# Substitutions in a minibinder against a pyrimidine dimer DNA glycosylase

One glutamate stands out on a mostly helical face of the pyrimidine dimer DNA glycosylase from Vitreoscilla, the only acidic residue in a site rich in aromatic and aliphatic side chains. A 66-residue helical minibinder is modelled against this face.

Target sequence: MRLWHHDLLPYLPRSQLLAQWRELNSIYAKEDQHVLINYVYEYPKEDLYAYSLMVVAQMQARGFQIRAWDKYEAYFAAYRTLKPSQLPRQPFAKHHDGAYLNVCFFNLYEKWVCGQKDYPIELFESLKNFWLTKTAAQNSDKEVFLNSLLRSIS

Starting binder sequence: MKLKLTEEEEKEMKRKYKELKEFFNQNGVPISERVLKEILKKILKNHLGKPDATDKDVDELIKKFE

Backbone model:
């Protein structure tokens, strides 16, 4: 159980994206406690609101129909009038740092390598390219290695 | 059955093993045993043409490389 790094939400396979929404609803309903997510309660609620909007946007862009809005709407009732410019652009910025991006990326890498069925190669390639752009601007060796490795295991 | 590797194939597998561990460590995420084994098995099957490679074959190679 975790909040995926906010930059990686576009690259989650279907299962992980849907699970993220369910985990968010557990927070909305009872402020669920778990060692990997408890940091969210140390940030302003605007961070979780911004993160939640990113998850919703991804689900809607993929054509998912969200039916259970009541907990989300109740939890963020005081925040509905906030304009996008008033929300953090990088929610959980201290926790969602470069090291956390790598933890999340390699977790998704593991899912794809081990044959997760709802992780199409095109989505995984997009994840890889994003990660290389985000992290390897100063080290082309990463790109050469990952491309060589992908060819070897494909 | 027993996996048959030439000396050059075994050297390549050892190099890939070391490169994988180094790559993950350089990015701050030590490679898990499960991911390491799965990648090496896919290299054997797909790159080196060893379609009968098993998890046991990979375990034995890793023991040689350590």
């Amino acid at each position: 159980m975790r909040l995926w790094h906010h930059d990686l939400l576009p690259y989650l396979p279907r299962s992980q994206l849907l699970a993220q929404w369910r985990e968010l609803n557990s927070i909305y309903a009872k402020e669920d406690q778990h060692v990997l997510i408890n940091y969210v309660y140390e940030y302003p609620k605007e961070d979780l609101y911004a993160y939640s909007l990113m998850v919703v946007a991804q689900m809607q862009a993929r054509g998912f129909q969200i039916r259970a809005w009541d907990k989300y709407e109740a939890y963020f009732a005081a925040y509905r009038t906030l304009k996008p410019s008033q929300l953090p652009r990088q929610p959980f910025a201290k926790h969602h740092d470069g090291a956390y991006l790598n933890v999340c990326f390699f977790n998704l890498y593991e899912k794809w390598v081990c044959g997760q069925k709802d992780y199409p190669i095109e989505l995984f390639e997009s994840l890889k390219n994003f990660w290389l752009t985000k992290t390897a601007a100063q080290n082309s060796d990463k790109e050469v290695f990952l491309n060589s490795l992908l060819r070897s295991i494909s | 059955m027993k996996l048959k590797l030439t000396e050059e194939e075994e050297k390549e597998m050892k190099r890939k093993y070391k490169e994988l561990k180094e790559f993950f460590n350089q990015n701050g995420v030590p490679i898990s045993e499960r991911v390491l084994k799965e990648i090496l098995k896919k290299i054997l099957k797909n790159h080196l043409g060893k379609p009968d490679a098993t998890d046991k074959d990979v375990d034995e190679l890793i023991k040689k490389f350590e």

All structures and changes in binding described here come from computation, not experiment. Each step alters the current lead, the best design so far, and is judged against it. Residues numbered up to 66 belong to the binder, and those above 100 to the target.

## Step 1: His47 to Lys and Lys56 to Ser

His47, in the binder's second helix, rests against the target's Ser152, while Lys56, in the third, makes no lasting contact. Replacing them with lysine and serine is predicted to improve binding, and the variant becomes the current lead.

Lys47 only grazes Ser152, and Ser56 stays clear of the target. Elsewhere, Val35 reaches Tyr109, and Asn46 trades side-chain packing with Ile153 and Ser154 for a hydrogen bond to the Ser152 backbone. These adjustments may help, but neither substitution can be credited alone.

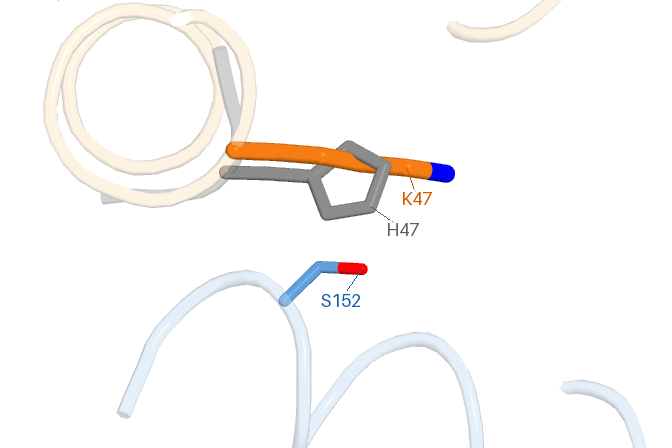
His47 to Lys beside target Ser152, with the old side chain in gray, the new one in orange and target residues in blue. The close-ups each come from a single predicted structure, whose polar contacts are dashed; the text goes by what most predictions agree on, which may be fewer bonds.

## Step 2: Lys42 to Glu

Lys42, in the second helix, lies across the target's Val113 and Ile153. With glutamate here, the design is predicted to bind much worse.

Glu42 keeps only Ile153, while the Arg34 salt bridge to Glu110 and the Val35 contact with Tyr109 disappear. Lysine's long hydrocarbon stem probably suits this nonpolar patch better than a shorter side chain ending in a carboxylate.

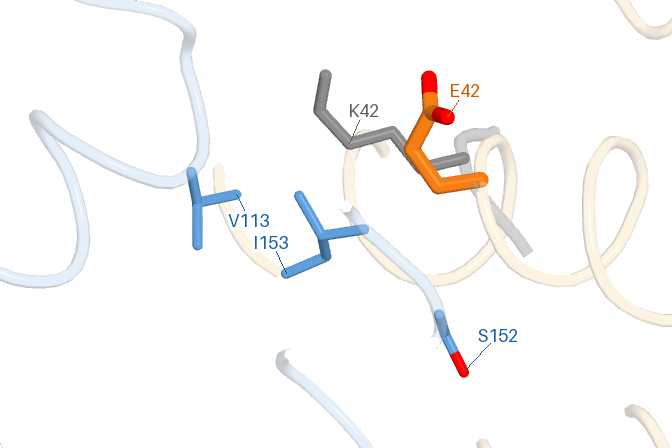
Lys42 to Glu, with target Val113, Ser152 and Ile153.

## Step 3: Arg34 to Gln

Also in the second helix, Arg34 forms a salt bridge with the target's Glu110 and leans on Cys114. The glutamine variant comes out behind in the prediction.

Gln34 still meets Cys114, but a neutral amide cannot form the ion pair, which is the likely cost. Val35 and Ile39 also lose touch with Tyr109.

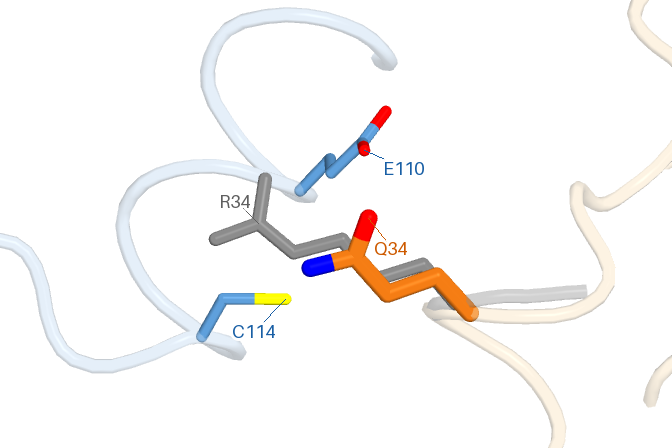
Arg34 to Gln, with target Glu110 and Cys114.

## Step 4: Val35 to Leu

The neighboring Val35 contacts Tyr109 and Glu110 on the target. Lengthening it to leucine is predicted to stabilize the complex, and this design takes over as the current lead.

Leu35 retains both partners and adds Val113, suggesting that the extra carbon fills available space. Ser32 gains a hydrogen bond to Glu110, and Arg34 now lies against that glutamate too. Ile39 gives up Tyr109, and an Asn46 hydrogen bond moves from the backbone of Ser152 to that of Ser154.

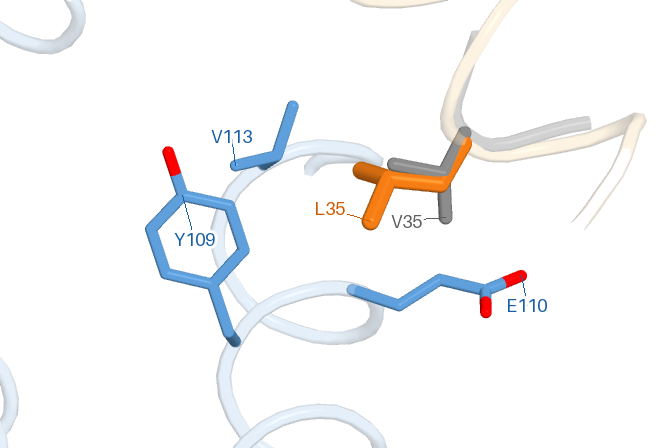
Val35 to Leu, with target Tyr109, Glu110 and Val113.

## Step 5: Phe24 to Gly and Asn27 to Tyr

In the first helix, Phe24 sits against the target's Phe106 and Tyr109. Asn27 touches Phe106 and Trp131, and hydrogen-bonds to Lys142 and, through a backbone interaction, to Asn102. With glycine at 24 and tyrosine at 27, the modelled interface deteriorates sharply.

Gly24 has no side chain to offer, and Tyr27 merely rests against Lys142. Lost aromatic packing, lost hydrogen bonds and glycine's poor helix propensity could all contribute.

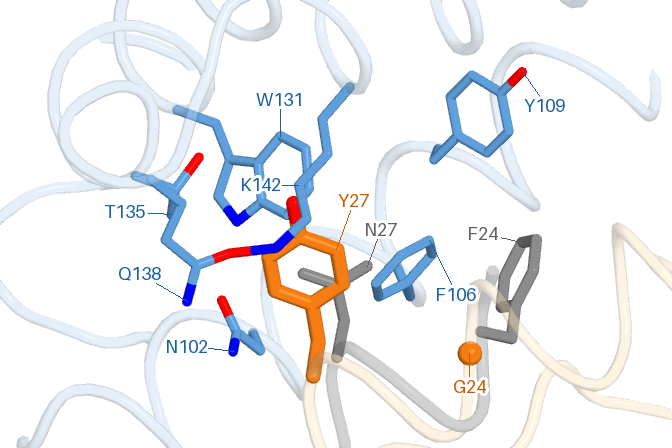
Phe24 to Gly and Asn27 to Tyr, with target residues including Asn102, Phe106, Tyr109, Trp131 and Lys142.

## Step 6: Glu19 to Arg and Glu38 to Leu

Glu19, in the first helix, touches the target's Phe145, and Glu38, in the second, covers Val113 and Cys114. Arginine and leucine in their places are predicted to impair binding severely.

Both new residues keep the old partners, and Arg34 loses only its packing against Glu110, so the contacts hardly explain so large a change. Removing two negative charges and adding a positive one may matter.

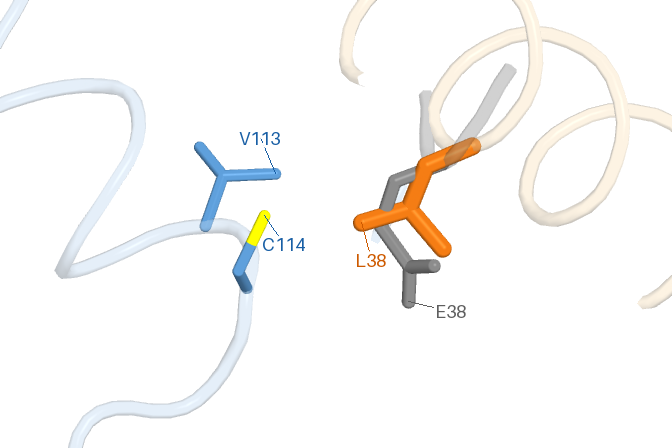
Glu38 to Leu, with target Val113 and Cys114.

## Step 7: Leu35 to Phe

Leu35 fits among the target's Tyr109, Glu110 and Val113. Enlarging it to phenylalanine is predicted to destabilize the complex greatly.

The ring reaches the same residues, but Arg34 no longer lies against Glu110, and Asn46 touches Ser154 without its hydrogen bond there. A space that accommodates leucine may be too tight, or the wrong shape, for a rigid ring.

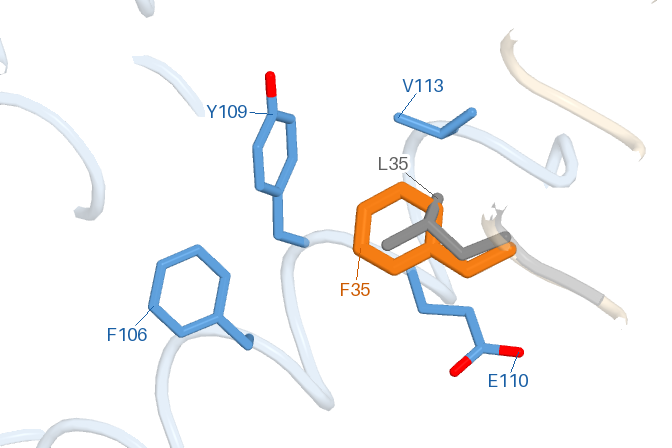
Leu35 to Phe, with target Phe106, Tyr109, Glu110 and Val113.

## Step 8: Glu19 to Ser and Glu38 to Phe

Serine replaces Glu19 beside the target's Phe145, and phenylalanine replaces Glu38 over Val113 and Cys114. Predicted binding is essentially unchanged, so the current lead stays.

Both positions keep their partners, and Ile39 picks up Ile153. Neither glutamate seems indispensable, although opposing effects could be cancelling. Losing the two negative charges is therefore unlikely to explain step 6 by itself.

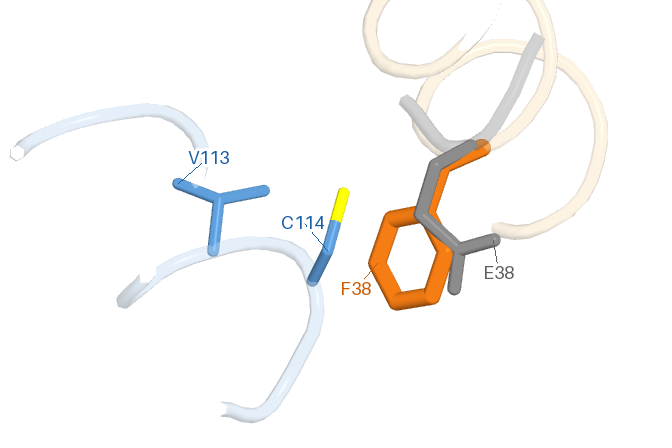
Glu38 to Phe, with target Val113 and Cys114.

## Step 9: Val29 to Ala and Ile43 to Val

Val29, in the loop between the first two helices, nestles against the target's Asn102, Val103 and Phe106. Ile43, in the second helix, just brushes Ser152 and Ile153. Shortened to alanine and valine, the pair comes out far behind in the prediction.

Ala29 reaches only Phe106, whereas Val43 brushes the same residues as before. Arg34 loses its packing against Glu110, and Asn46 gains some against Ser154. The emptied space at 29 is a plausible cause, though Ile43 may also support the binder's fold.

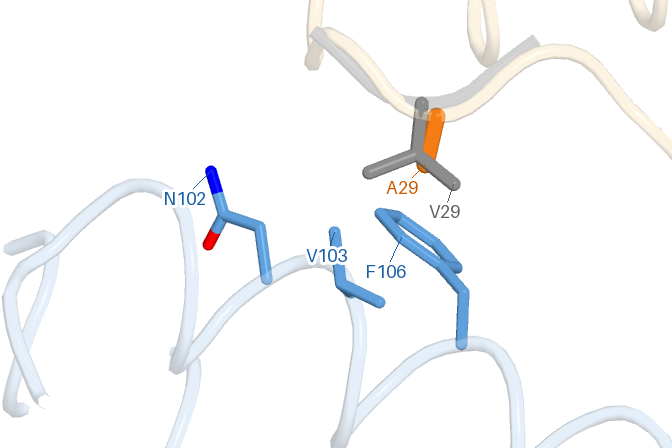
Val29 to Ala, with target Asn102, Val103 and Phe106.

## Step 10: Asn27 to Leu

Asn27 combines contact with the target's Phe106 and Trp131 with hydrogen bonds to Asn102 and Lys142. Given leucine instead, the design is predicted to bind worse.

Leu27 touches Phe106, Trp131 and Lys142, but both hydrogen bonds vanish, as they do with tyrosine. Since the two side chains are similar in size, polar bonding appears to be worth more here than added hydrophobicity.

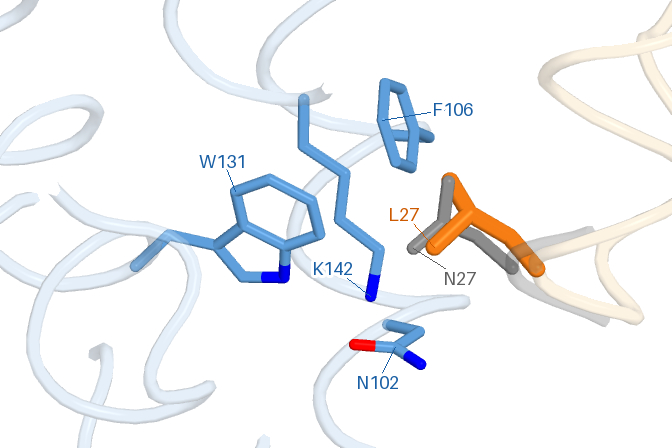
Asn27 to Leu, with target Asn102, Phe106, Trp131 and Lys142.

## Step 11: Val29 to Ile and Arg34 to Lys

Two conservative substitutions alter Val29, against the target's Asn102, Val103 and Phe106, and Arg34, against Glu110 and Cys114. Together they are predicted to impair binding.

Ile29 preserves valine's contacts, but Lys34 keeps only Cys114. Positive charge alone evidently does not secure the salt bridge, which may need arginine's reach and broad guanidinium group. Crowding by Ile29 cannot be excluded.

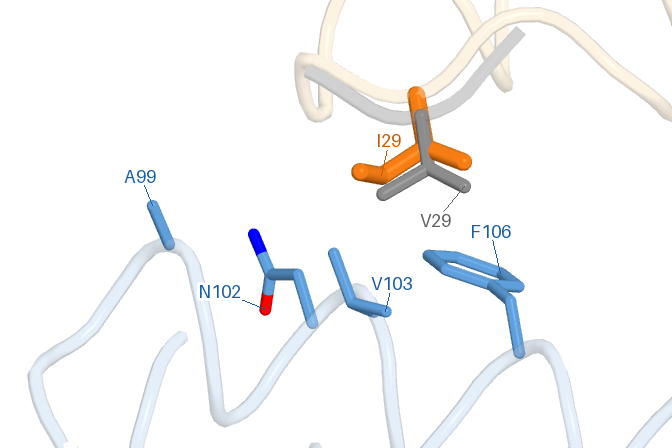
Val29 to Ile, with target residues including Asn102, Val103 and Phe106.

## Step 12: Arg34 to Asn and Glu38 to Leu

Asparagine replaces Arg34, the partner of the target's Glu110 and Cys114, while leucine replaces Glu38 over Val113 and Cys114. The modelled interface deteriorates.

Asn34 hydrogen-bonds to Glu110 but leaves Cys114, and a neutral bond is probably a poor exchange for the ion pair. Leu38 keeps glutamate's contacts. The loss is smaller than in step 6, which shares Leu38, hinting that Arg19 adds to the penalty there.

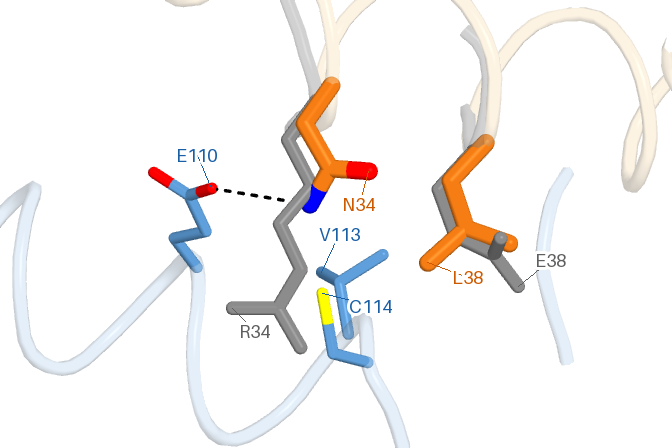
Arg34 to Asn and Glu38 to Leu, with target Glu110, Val113 and Cys114.

## Step 13: Arg34 to His and Ile39 to Phe

Arg34 engages the target's Glu110 and Cys114, and Ile39, further along the second helix, touches Leu149. Histidine and phenylalanine at these positions are predicted to destabilize the complex substantially.

His34 retains only Cys114. Phe39 spreads over Tyr109, Val113, Leu149 and Ile153, yet Leu20 loses Phe145 and Asn46 loses its bond to Ser154. The ring may wedge the surfaces apart, compounding the missing salt bridge. A wider set of contacts need not mean a better fit.

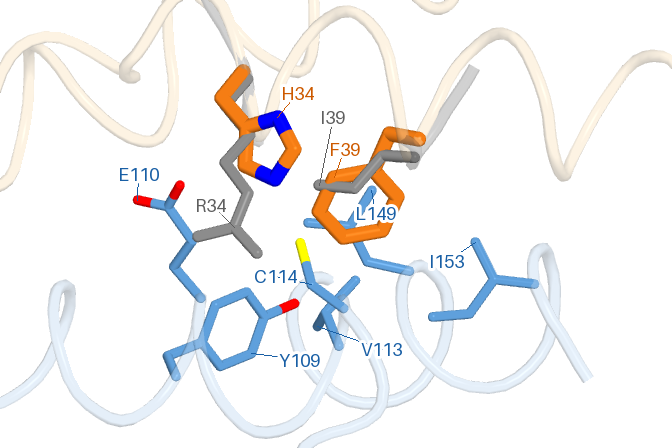
Arg34 to His and Ile39 to Phe, with target Tyr109, Glu110, Val113, Cys114, Leu149 and Ile153.

## Step 14: Glu66 to Gln

Glu66, the binder's last residue, has no sustained contact with the target. Changing it to glutamine leaves predicted binding about level, and the substitution is not kept.

Gln66 is equally detached, so charge at this terminus seems to matter little.

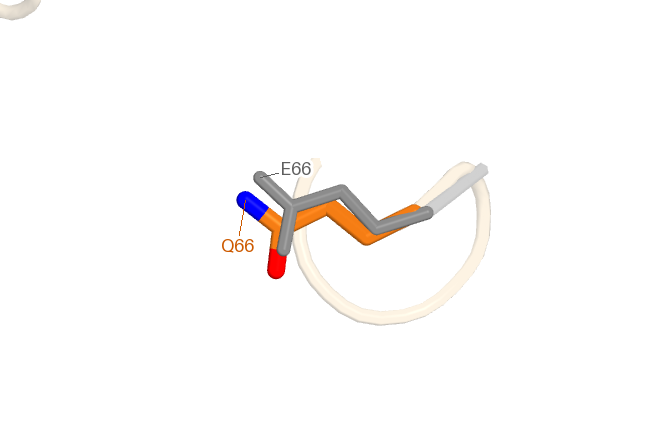
Glu66 to Gln, with no target residue near enough to be drawn.

## Step 15: Phe24 to Tyr and Glu38 to Arg

Phe24 contacts the target's Phe106 and Tyr109, and Glu38 contacts Val113 and Cys114. The variant with tyrosine and arginine is predicted to bind far worse.

Tyr24 loses Tyr109, Arg38 loses Val113, and Arg34 stops lying against Glu110, although Ile43 settles onto Ser152. The added hydroxyl may not fit, or Arg38 may repel the nearby Arg34. This step cannot separate the two.

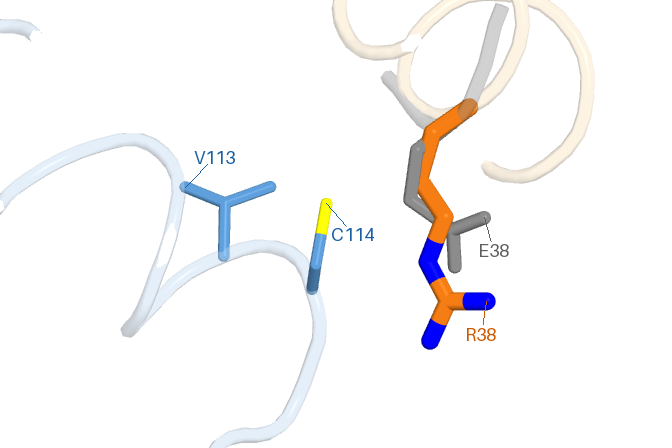
Glu38 to Arg, with target Val113 and Cys114.

## Step 16: Val29 to Ser and Leu35 to Tyr

Serine replaces Val29, which meets the target's Asn102, Val103 and Phe106, and tyrosine replaces Leu35, which meets Tyr109, Glu110 and Val113. The modelled interface deteriorates markedly.

Ser29, like alanine, keeps only Phe106. Tyr35 abandons Tyr109 and Val113 for Cys114 while still touching Glu110. Lys42 gains a hydrogen bond to the Val113 backbone, and Arg34 loses its packing against Glu110. The result is consistent with too little side chain at 29 and too much at 35.

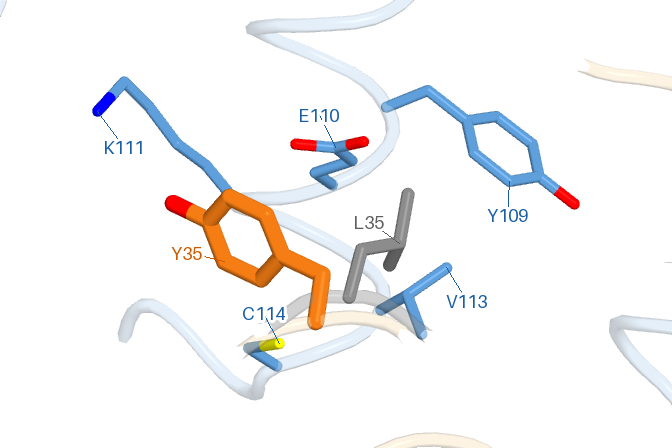
Leu35 to Tyr, with target residues including Tyr109, Glu110, Val113 and Cys114.

## Step 17: Glu19 to Gln and Phe24 to His

Glutamine replaces Glu19 against the target's Phe145, and histidine replaces Phe24 against Phe106 and Tyr109. This pair comes out ahead in the prediction and is carried into the current lead.

Both residues keep their partners, while the Arg34 packing against Glu110 and the Asn46 bond to Ser154 lapse, so the contacts do not account for the gain. A neutral amide may sit more comfortably on Phe145, or a compact ring may fit better at 24.

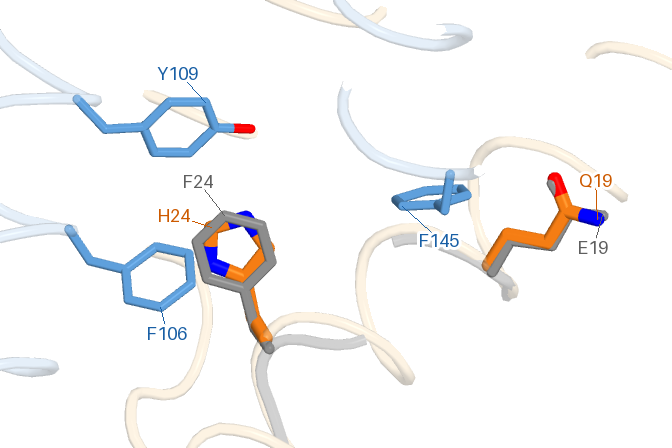
Glu19 to Gln and Phe24 to His, with target Phe106, Tyr109 and Phe145.

## Step 18: Lys16 to Leu

Lys16, in the first helix, makes only glancing contact with the target's Ser148 and Ser152. Leucine here makes no appreciable difference to predicted binding and is not adopted.

Leu16 has no persistent partner on the target, suggesting that this fringe position contributes little.

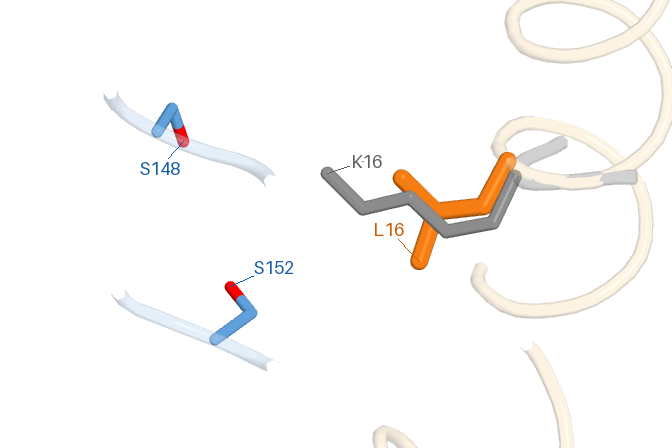
Lys16 to Leu, with target Ser148 and Ser152.

## The final design and what the target favors

The best design is that of step 17, which carries Glu19 to Gln, Phe24 to His, Val35 to Leu, His47 to Lys and Lys56 to Ser. It is predicted to bind far better than the starting design, and its interface is modelled with confidence.

Final binder sequence: MKLKLTEEEEKEMKRKYKQLKEFHNQNGVPISERLLKEILKKILKNKLGKPDATDSDVDELIKKFE

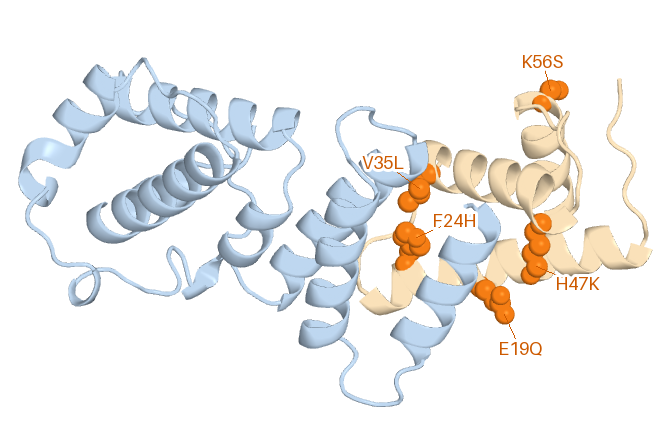
The whole final complex, with the target in pale blue, the binder in pale orange and side chains that differ from the start as orange spheres.

The predictions favor a binder that covers the target's nonpolar surface with closely fitting side chains. Phe23, never varied, spans Phe106, Trp131, Lys142, Phe145 and Leu146, while Leu20 and Ile39 meet Leu149. Position 35 does best with leucine, which bridges Tyr109, Glu110 and Val113. On the weaker evidence of paired substitutions, position 24 suits a ring no larger than phenylalanine, position 29 a branched residue such as valine, and position 19 a glutamine against Phe145.

The favored polar residues are equally specific. Arg34 is the only residue tried at its position that forms a salt bridge with Glu110, which also takes a hydrogen bond from Ser32. Asn27 bonds to Asn102 and Lys142, Lys42 lays its long side chain over Val113 and Ile153, and Asn46 bonds to the Ile153 backbone.

The predictions argue against an aromatic ring at 35, glutamate at 42, and giving up the polar bonds at 27 or 34. More tentatively, they disfavor a small residue at 29, phenylalanine at 39, and arginine at 19 or 38.